The target is the TPR repeat-containing protein associated with Hsp90, from Saccharomyces cerevisiae: SQFEKQKEQGNSLFKQGLYREAVHCYDQLITAQPQNPVGYSNKAMALIKLGEYTQAIQMCQQGLRYTSTAEHVAIRSKLQYRLELAQGAVGSVQIPVVEVDELPEGYDRS

The starting binder is an antibody Fv: VH: EVTLKESGPALVKPTQTLTLTCTFSGFSLSTTGIGVGWIRQPPGKALEWLANINYNDEKYYNPSLKNRLTISKDTSKNQVVLTMTNMDPVDTATYYCARTRRRSFDVWGQGTMVTVSS VL: DIQMTQSPSSLSASVGDRVTITCLASEDIFLMLAWYQQKPGKAPKLLIYAADFLESGVPSRFSGSGSGTDYTLTISSLQPEDFATYYCQQVDSYLTTFGGGTKVEIK

Computed backbone of the complex, before any changes:
């Protein structure tokens, strides 16, 4: 189907590391089938790769709305995992890994 | 500091039931996304997952061992308990408990060796 | 059940070598993969989660890559403390499974 072709196109871009382009493909999935959780799940993972964790959380939360039946157990599991991953990343402060005798002024190590 | 420690018998006879307790500190099993799991490792062999229990009391068991395993938690004591029935010499292994976070086991106990023999 | 096939089962390497370990999943696991290091007599230690996120405190010479069914752990320059057994784990299913392990030995 056209939906499956667009999904496969987005997945191919994702595997090439072209995450922004993959997001655009996954947006088309969401537009075509806004109650299908697959587009939200795939977009969330691409957003995580882009470091856009707040948007990834939003996509996971939206996708989870459409996973209430037994046939959605697998996709619900993926969305829950990606939500946890994005939420954990938002709470983290990343300090660049630099092997020096002292850190530059202005770095916060809380 | 997050720590976990396994306790239970070092020696079990065939057909007996093994009960292992994981006592942990530095985290709460009430926290969303947190859980505790059990993994075993026979001497010289690979890791084998046994069971997980999550913050929301969802429980998952290795299908090959499902009828033999029971996992439960006591949040007030910071404990998770694994029971394994009908022990056999092939179940001789080091048993670990570990915290789950992002479904990965990010902190492990030191392990306890359980030998099953007559 | 999702089966994890890890290769090689063992390898010999020298300090300074680049080491590559592979895990194949029986179906797409959507980057839901962890890597662990285990030294003799010790509990495993989480190295990488979500296929390529480095756990806090893990040296940057460790990296993960892959997608779909094929995943790789790379040690860019092997150090004496890296001689250990390495395990992958799929977490796509709540019924998680480990790979068979790869023992990295001194050549």
């Amino acid at each position: 189907s056209q939906f499956e072709k667009q999904k496969e196109q987005g997945n191919s871009l994702f595997k090439q590391g072209l995450y922004r382009e993959a997001v655009h493909c996954y947006d088309q999935l969401i537009t075509a089938q806004p109650q299908n959780p697959v587009g939200y799940s795939n977009k969330a993972m691409a957003l995580i790769k882009l470091g856009e964790y707040t948007q990834a959380i939003q996509m996971c939360q939206q996708g989870l709305r459409y996973t209430s039946t037994a046939e959605h157990v697998a996709i619900r599991s993926k969305l829950q995992y990606r939500l946890e991953l994005a939420q954990g990343a938002v709470g983290s402060v990343q300090i660049p890994v630099v092997e020096v005798d002292e850190l530059p002024e202005g770095y916060d190590r809380s | 500091e997050v720590t976990l420690k396994e306790s239970g018998p070092a020696l079990v006879k065939p057909t007996q039931t093994l009960t292992l307790t994981c006592t942990f500190s530095g985290f709460s099993l009430s926290t969303t996304g947190i859980g505790v799991g059990w993994i075993r490792q026979p001497p010289g062999k690979a890791l084998e997952w046994l069971a997980n229990i999550n913050y929301n009391d969802e429980k998952y068991y290795n299908p090959s061992l499902k009828n033999r395993l029971t996992i439960s938690k006591d949040t007030s004591k910071n404990q998770v308990v694994l029971t394994m029935t009908n022990m056999d010499p092939v179940d001789t292994a080091t048993y670990y408990c570990a915290r789950t976070r992002r479904r990965s086991f990010d902190v492990w106990g030191q392990g306890t060796m359980v030998t099953v023999s007559s | 059940d999702i089966q994890m096939t890890q290769s090689p089962s063992s390898l010999s390497a020298s300090v300074g070598d680049r080491v590559t370990i592979t895990c194949l999943a029986s179906e797409d696991i959507f980057l839901m993969l962890a890597w662990y290091q285990q030294k003799p007599g010790k509990a495993p230690k989480l190295l990488i989660y979500a296929a390529d996120f480095l756990e806090s405190g893990v040296p940057s010479r460790f990296s993960g890559s892959g997608s779909g069914t094929d995943y790789t752990l790379t040690i860019s320059s092997l150090q004496p403390e890296d001689f250990a057994t390495y395990y992958c784990q799929q977490v796509d299913s709540y019924l998680t499974t480990f790979g068979g392990g790869t023992k990295v030995e001194i050549k």

Binder residues carry a VH or VL prefix and are numbered sequentially along each chain; residues without one belong to the target. All effects on binding are estimated from computed structures, and none has been tested by experiment.

The site is a helical surface. In the starting model, target Y81 is surrounded by VH R103, VL M32, VL A50 and VL V91, while F14, M45, I48 and L85 offer further nonpolar contacts. Among the polar contacts, S77 hydrogen-bonds with VH R103, Q80 does so with VL Y94, and K49 forms a salt bridge with VL D52. Each trial mutates the parent, meaning the best design so far.

## Trial 1: VH T100I and VL Y94G

What happens when VH T100I in CDR-H3 is combined with VL Y94G in CDR-L3?

Result: The variant ranks far lower, and the parent stays. VH T100 has no stable target contact in the parent, whereas VL Y94 rests against S77 and hydrogen-bonds to Q80. Glycine removes that side chain, a plausible cost. However, the mutant cannot be placed reliably on the target, and neither mutation can be blamed alone.

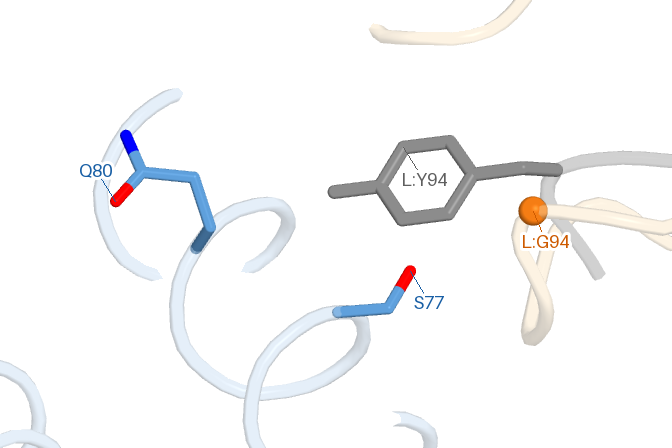
VL Y94G is shown near target S77 and Q80, with the old side chain gray, the new one orange and target residues blue. Only one of the repeated predictions is pictured each time, with dashes for its possible hydrogen bonds; the text goes by what most predictions agree on, which may be fewer bonds.

## Trial 2: VH T32F, VL F30D and VL F53M

How does the design respond to VH T32F in CDR-H1, VL F30D in CDR-L1 and VL F53M in CDR-L2?

Result: The modelled interaction gets much stronger, and this becomes the parent. Where threonine made no lasting contact, VH F32 lies against L83, E84 and Q87. VL D30 keeps the contact with K78 and adds salt bridges to K78 and R82. VL M53 only grazes M45, I48 and K49, giving up the phenylalanine's packing against I48 and L85. VL L31 also loses M45, and VL A50 its backbone hydrogen bond to Y81. The added packing and charge pairing may outweigh these losses, though the individual contributions are unresolved.

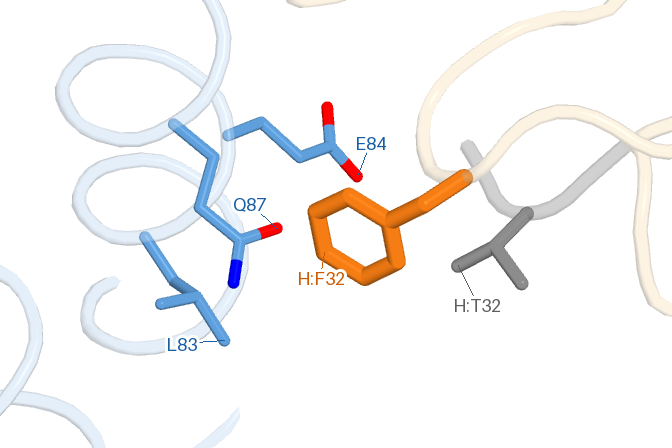
VH T32F is shown with target L83, E84 and Q87.

## Trial 3: VH F32P

What follows when VH F32P exchanges the aromatic ring for a compact proline?

Result: The mutation is predicted to be tolerated, with no gain, so the parent is kept. Contacts with L83, E84 and Q87 give way to packing against I95. Elsewhere, VH D57 and VH K59 hydrogen-bond to S110, and the VH K59 backbone pairs with that of D108. These additions may compensate for the lost ring.

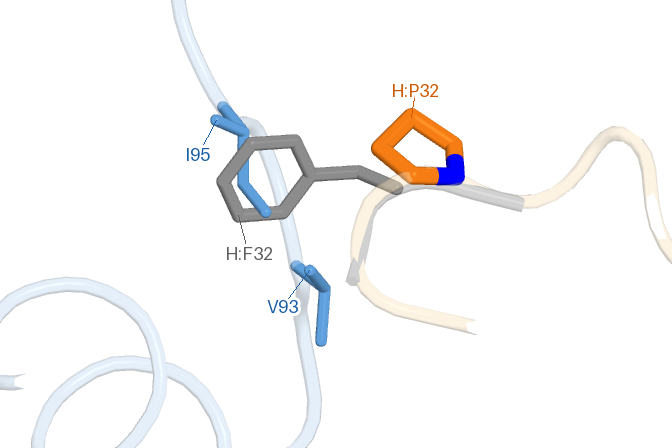
VH F32P is shown near target V93 and I95, with the old binder overlaid on the new pose.

## Trial 4: VL D30Y

How does VL D30Y, trading a negative charge for an aromatic ring, affect the ranking?

Result: The ranking hardly moves, and VL D30 stays. Tyrosine still lies against K78 but loses the salt bridges to K78 and R82. Meanwhile, VL A50 regains its backbone hydrogen bond to Y81, and VL S67 meets K15. The charge pairing therefore appears replaceable.

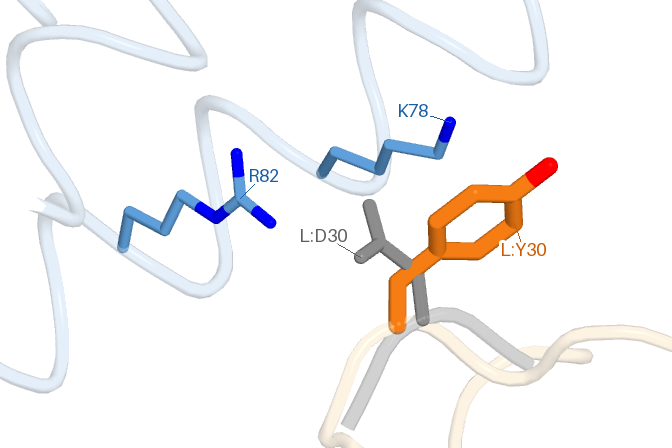
VL D30Y is shown beside target K78 and R82.

## Trial 5: VH R102P and VH R103F

What if neighbouring CDR-H3 arginines are replaced together, through VH R102P and VH R103F?

Result: The pair is predicted to be highly damaging and is dropped. In the parent, VH R102 contacts L85, while VH R103 lies against Y81 and hydrogen-bonds to both the side chain and backbone of S77. Phenylalanine cannot supply those bonds, and proline may constrain the loop. With no dependable model of the mutant complex, both explanations remain tentative.

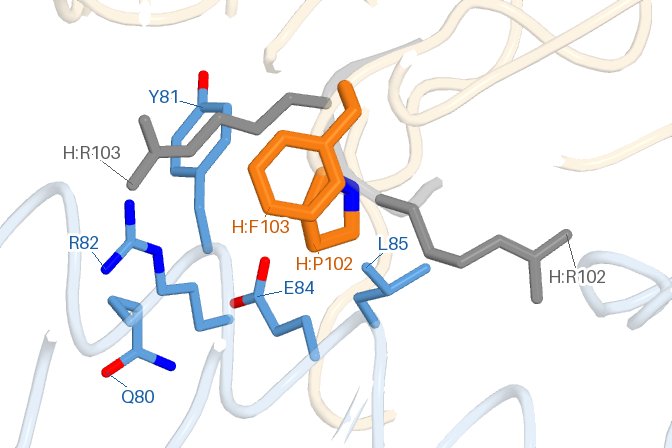
VH R102P and VH R103F are shown with target Q80, Y81, R82, E84 and L85, the old binder overlaid on the new pose.

## Trial 6: VL D52W

What does VL D52W do by putting tryptophan in place of a CDR-L2 aspartate?

Result: The modelled interface deteriorates sharply, so the parent stands. Tryptophan contacts K49 but cannot preserve the salt bridge. VL L31 loses F14, VL V91 loses Y81, and VL Y94 no longer bonds to Q80. New VH contacts with V98, Y107 and D108 do not make up the difference, suggesting that a small acidic residue suits this spot opposite the lysine.

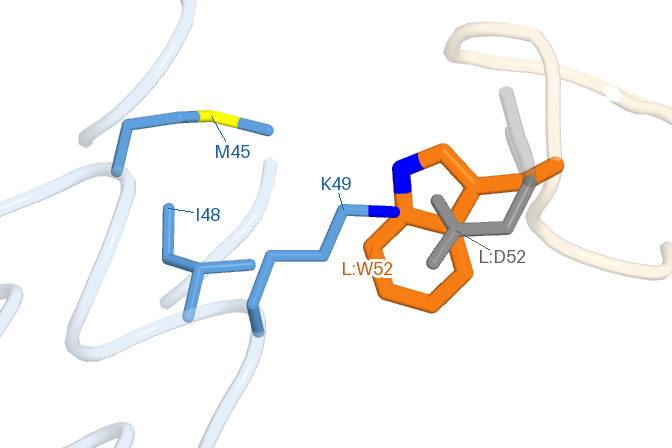
VL D52W is shown with target M45, I48 and K49.

## Trial 7: VH R102Y and VL V91L

How do VH R102Y in CDR-H3 and VL V91L in CDR-L3 fare together?

Result: The variant ranks about level with the parent, and neither mutation is kept. VH Y102 extends the arginine's contact with L85 to E84 and G88, while VL L91 meets Y81 as valine did. VL L31 also regains M45, and VL A50 its bond to Y81. The contacts do not explain why this broader packing brings no gain.

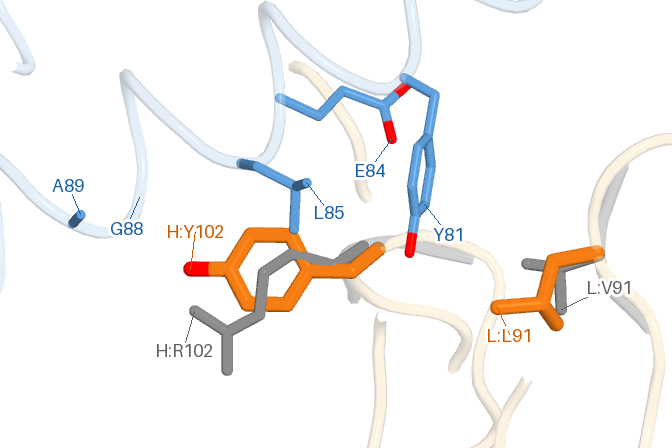
VH R102Y and VL V91L are shown with target Y81, E84, L85, G88 and A89.

## Trial 8: VH R102P, VL E55Q and VL Y94P

What comes of combining VH R102P with VL E55Q in CDR-L2 and VL Y94P in CDR-L3?

Result: The combination is predicted to weaken binding, leaving the parent in place. The binder shifts, with VH P102 touching Y81 and E84 as well as L85. VH Y55 gains hydrogen bonds to Q80 and E84, VH F32 reaches P96, and VL A50 loses L85. VL position 55 has no stable contact before or after, while VL P94 gives up the tyrosine's contacts with S77 and Q80. This trial alone cannot assign the cost.

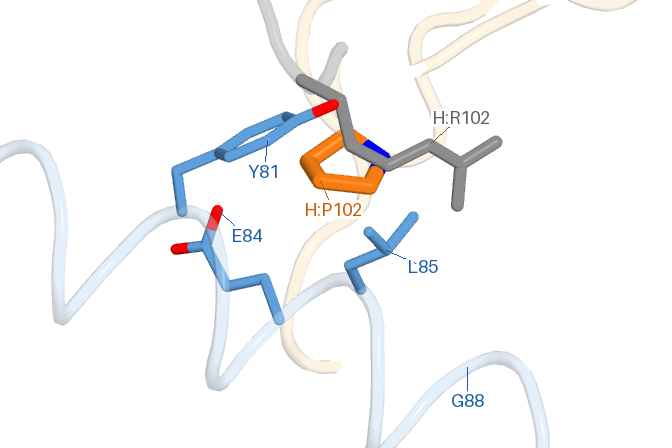
VH R102P is shown with target Y81, E84, L85 and G88.

## Trial 9: VH R102P and VL E55Q

What happens with VH R102P and VL E55Q when VL Y94 is left unchanged?

Result: The modelled interface improves, and this variant becomes the parent. The binder again shifts, bringing VH P102 against Y81, E84 and L85 and letting VH Y55, in CDR-H2, bond to Q80 and E84. VL M53 settles against I48, while VL A50 loses L85 and VL Y94 loses its bond to Q80. VL Q55 makes no stable contact, although an indirect contribution is possible.

Only VL Y94P separates this design from that of trial 8, so that proline accounts for the lower ranking there, perhaps by removing the ring or altering the loop.

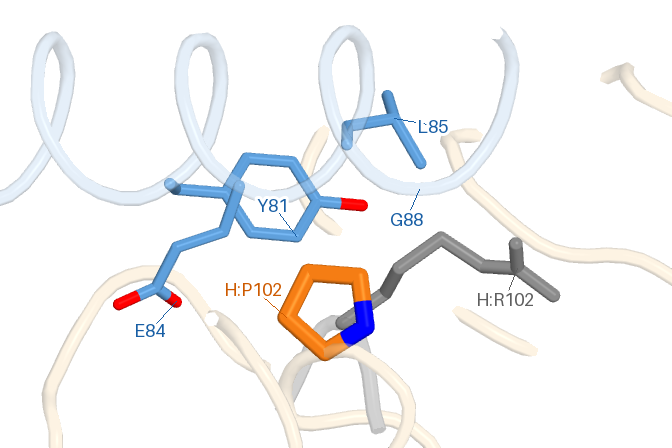
VH R102P is shown beside target Y81, E84, L85 and G88.

## Trial 10: VL L95S

What is the effect of VL L95S, which puts a small polar residue into CDR-L3?

Result: Predicted binding is essentially unchanged, and the parent is retained. Neither leucine nor serine consistently touches the target, which probably explains the tolerance. VL D30 gains a backbone hydrogen bond to R82 without evident benefit.

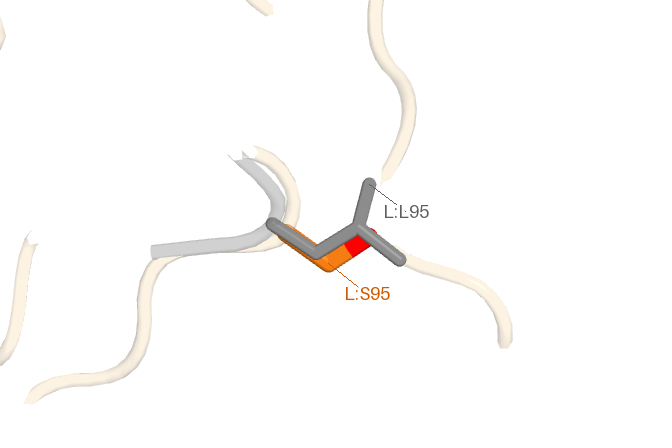
VL L95S is shown with no target residue close enough to draw.

## Trial 11: VH P102N

How does the design fare when VH P102N replaces the CDR-H3 proline with asparagine?

Result: The modelled interaction is about as strong as before, and VH P102 stays. Asparagine keeps only the L85 contact, VH Y55 loses its bonds to Q80 and E84, and VL M53 loses I48. In exchange, VL L31 meets M45, VL A50 meets L85, and VL Y94 bonds to Q80 again. The arrangements seem comparable, so the gain in trial 9 need not depend on proline specifically.

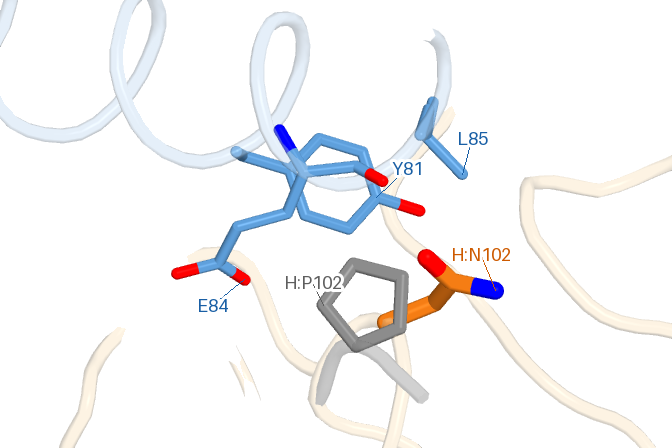
VH P102N is shown with target Y81, E84 and L85.

## Trial 12: VH F32W

What happens when VH F32W enlarges the aromatic side chain in CDR-H1?

Result: The mutation is predicted to weaken binding greatly and is not kept. Tryptophan retains the contacts with L83, E84 and Q87 and adds Q80, while VH Y55 loses its bonds to Q80 and E84. VL L31 regains M45, and VL A50 regains L85. The larger ring may crowd this patch, but the same bonds disappear without penalty in trial 11, so their loss alone does not explain the drop.

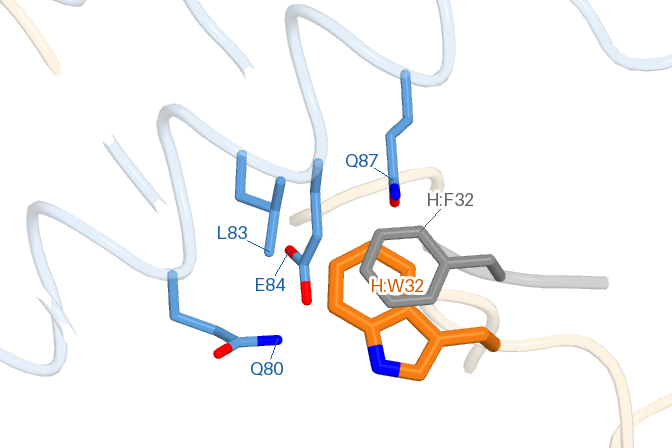
VH F32W is shown with target Q80, L83, E84 and Q87.

## Trial 13: VL D92Y

Where does VL D92Y rank, with tyrosine replacing an aspartate in CDR-L3?

Result: It ranks slightly higher and becomes the parent. Aspartate only brushes S77, whereas tyrosine lies against K78, plausibly using the lysine's hydrocarbon stretch as a packing surface. As the binder shifts, VL M32 loses K78 and VL V91 loses Y81, which may limit the benefit.

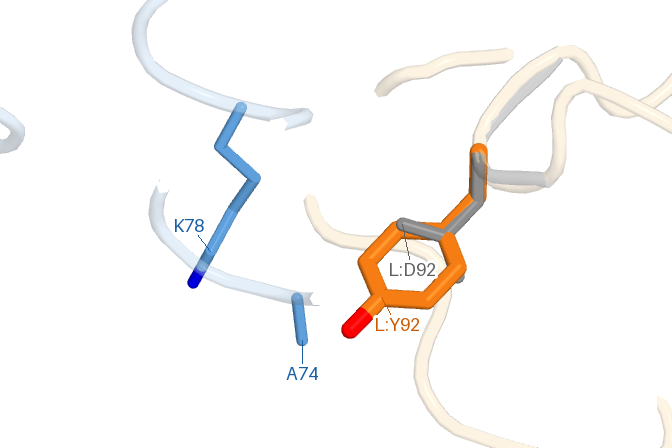
VL D92Y is shown near target A74 and K78, with the old binder overlaid on the new pose.

## Trial 14: VL Y94I

What follows when VL Y94I swaps a CDR-L3 tyrosine for a branched aliphatic residue?

Result: The modelled interaction probably gets weaker, so the parent stays. VL Y94 now touches S77 and Q80 only lightly, and isoleucine keeps just the faint S77 contact. The binder shifts, giving VL A50 a backbone hydrogen bond to K49 and returning VL V91 to Y81. These contacts do not clearly explain a decline; the tyrosine may help position the binder.

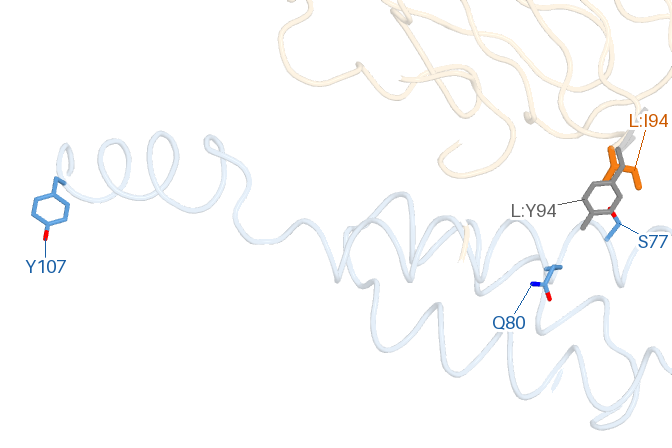
VL Y94I is shown with target S77, Q80 and Y107.

## What the target wants

The best design comes from trial 13 and ranks far higher than the start. It carries VH T32F, VH R102P, VL F30D, VL F53M, VL E55Q and VL D92Y, and its interface is confidently predicted.

Its sequence is: VH: EVTLKESGPALVKPTQTLTLTCTFSGFSLSTFGIGVGWIRQPPGKALEWLANINYNDEKYYNPSLKNRLTISKDTSKNQVVLTMTNMDPVDTATYYCARTRPRSFDVWGQGTMVTVSS VL: DIQMTQSPSSLSASVGDRVTITCLASEDIDLMLAWYQQKPGKAPKLLIYAADMLQSGVPSRFSGSGSGTDYTLTISSLQPEDFATYYCQQVYSYLTTFGGGTKVEIK

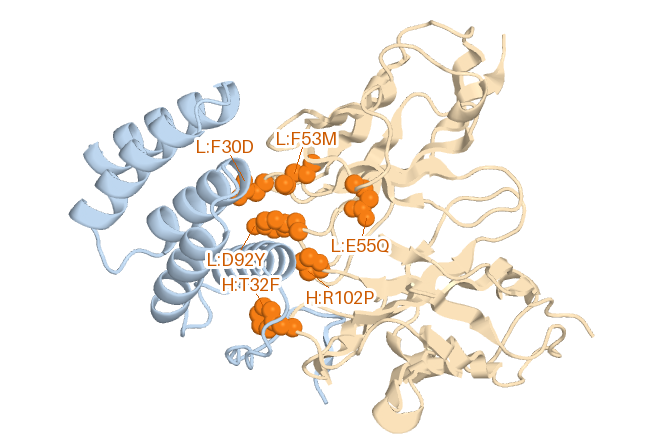
The whole final complex is shown with the target pale blue, the binder pale orange and side chains that differ from the start as orange spheres.

The predictions favor a binder that covers the helical face from S77 to Q87. VH P102, VH R103 and VL M32 surround Y81, while VH P102 and framework residue VL Y49 cover L85. VH R103 donates hydrogen bonds to S77, and VH Y55 bonds to Q80 and E84. Phenylalanine at VH 32 suits the patch of L83, E84 and Q87, although proline ranks similarly through other contacts. Beyond that helix, nonpolar VL L31 and VL M53 meet F14 and I48.

Opposite the target's basic residues, the models favor aspartate at VL 52 for K49 and, slightly, tyrosine at VL 92 for K78. There is more freedom at VL 30, which accepts aspartate or tyrosine, at VH 102, which accepts proline or asparagine, and at VL 95, which accepts leucine or serine.

The predictions argue against tryptophan at VH 32 or VL 52, and against proline and probably isoleucine at VL 94, where tyrosine is preferred. Replacing VH R103 also looks risky, although that evidence comes only from a paired mutation.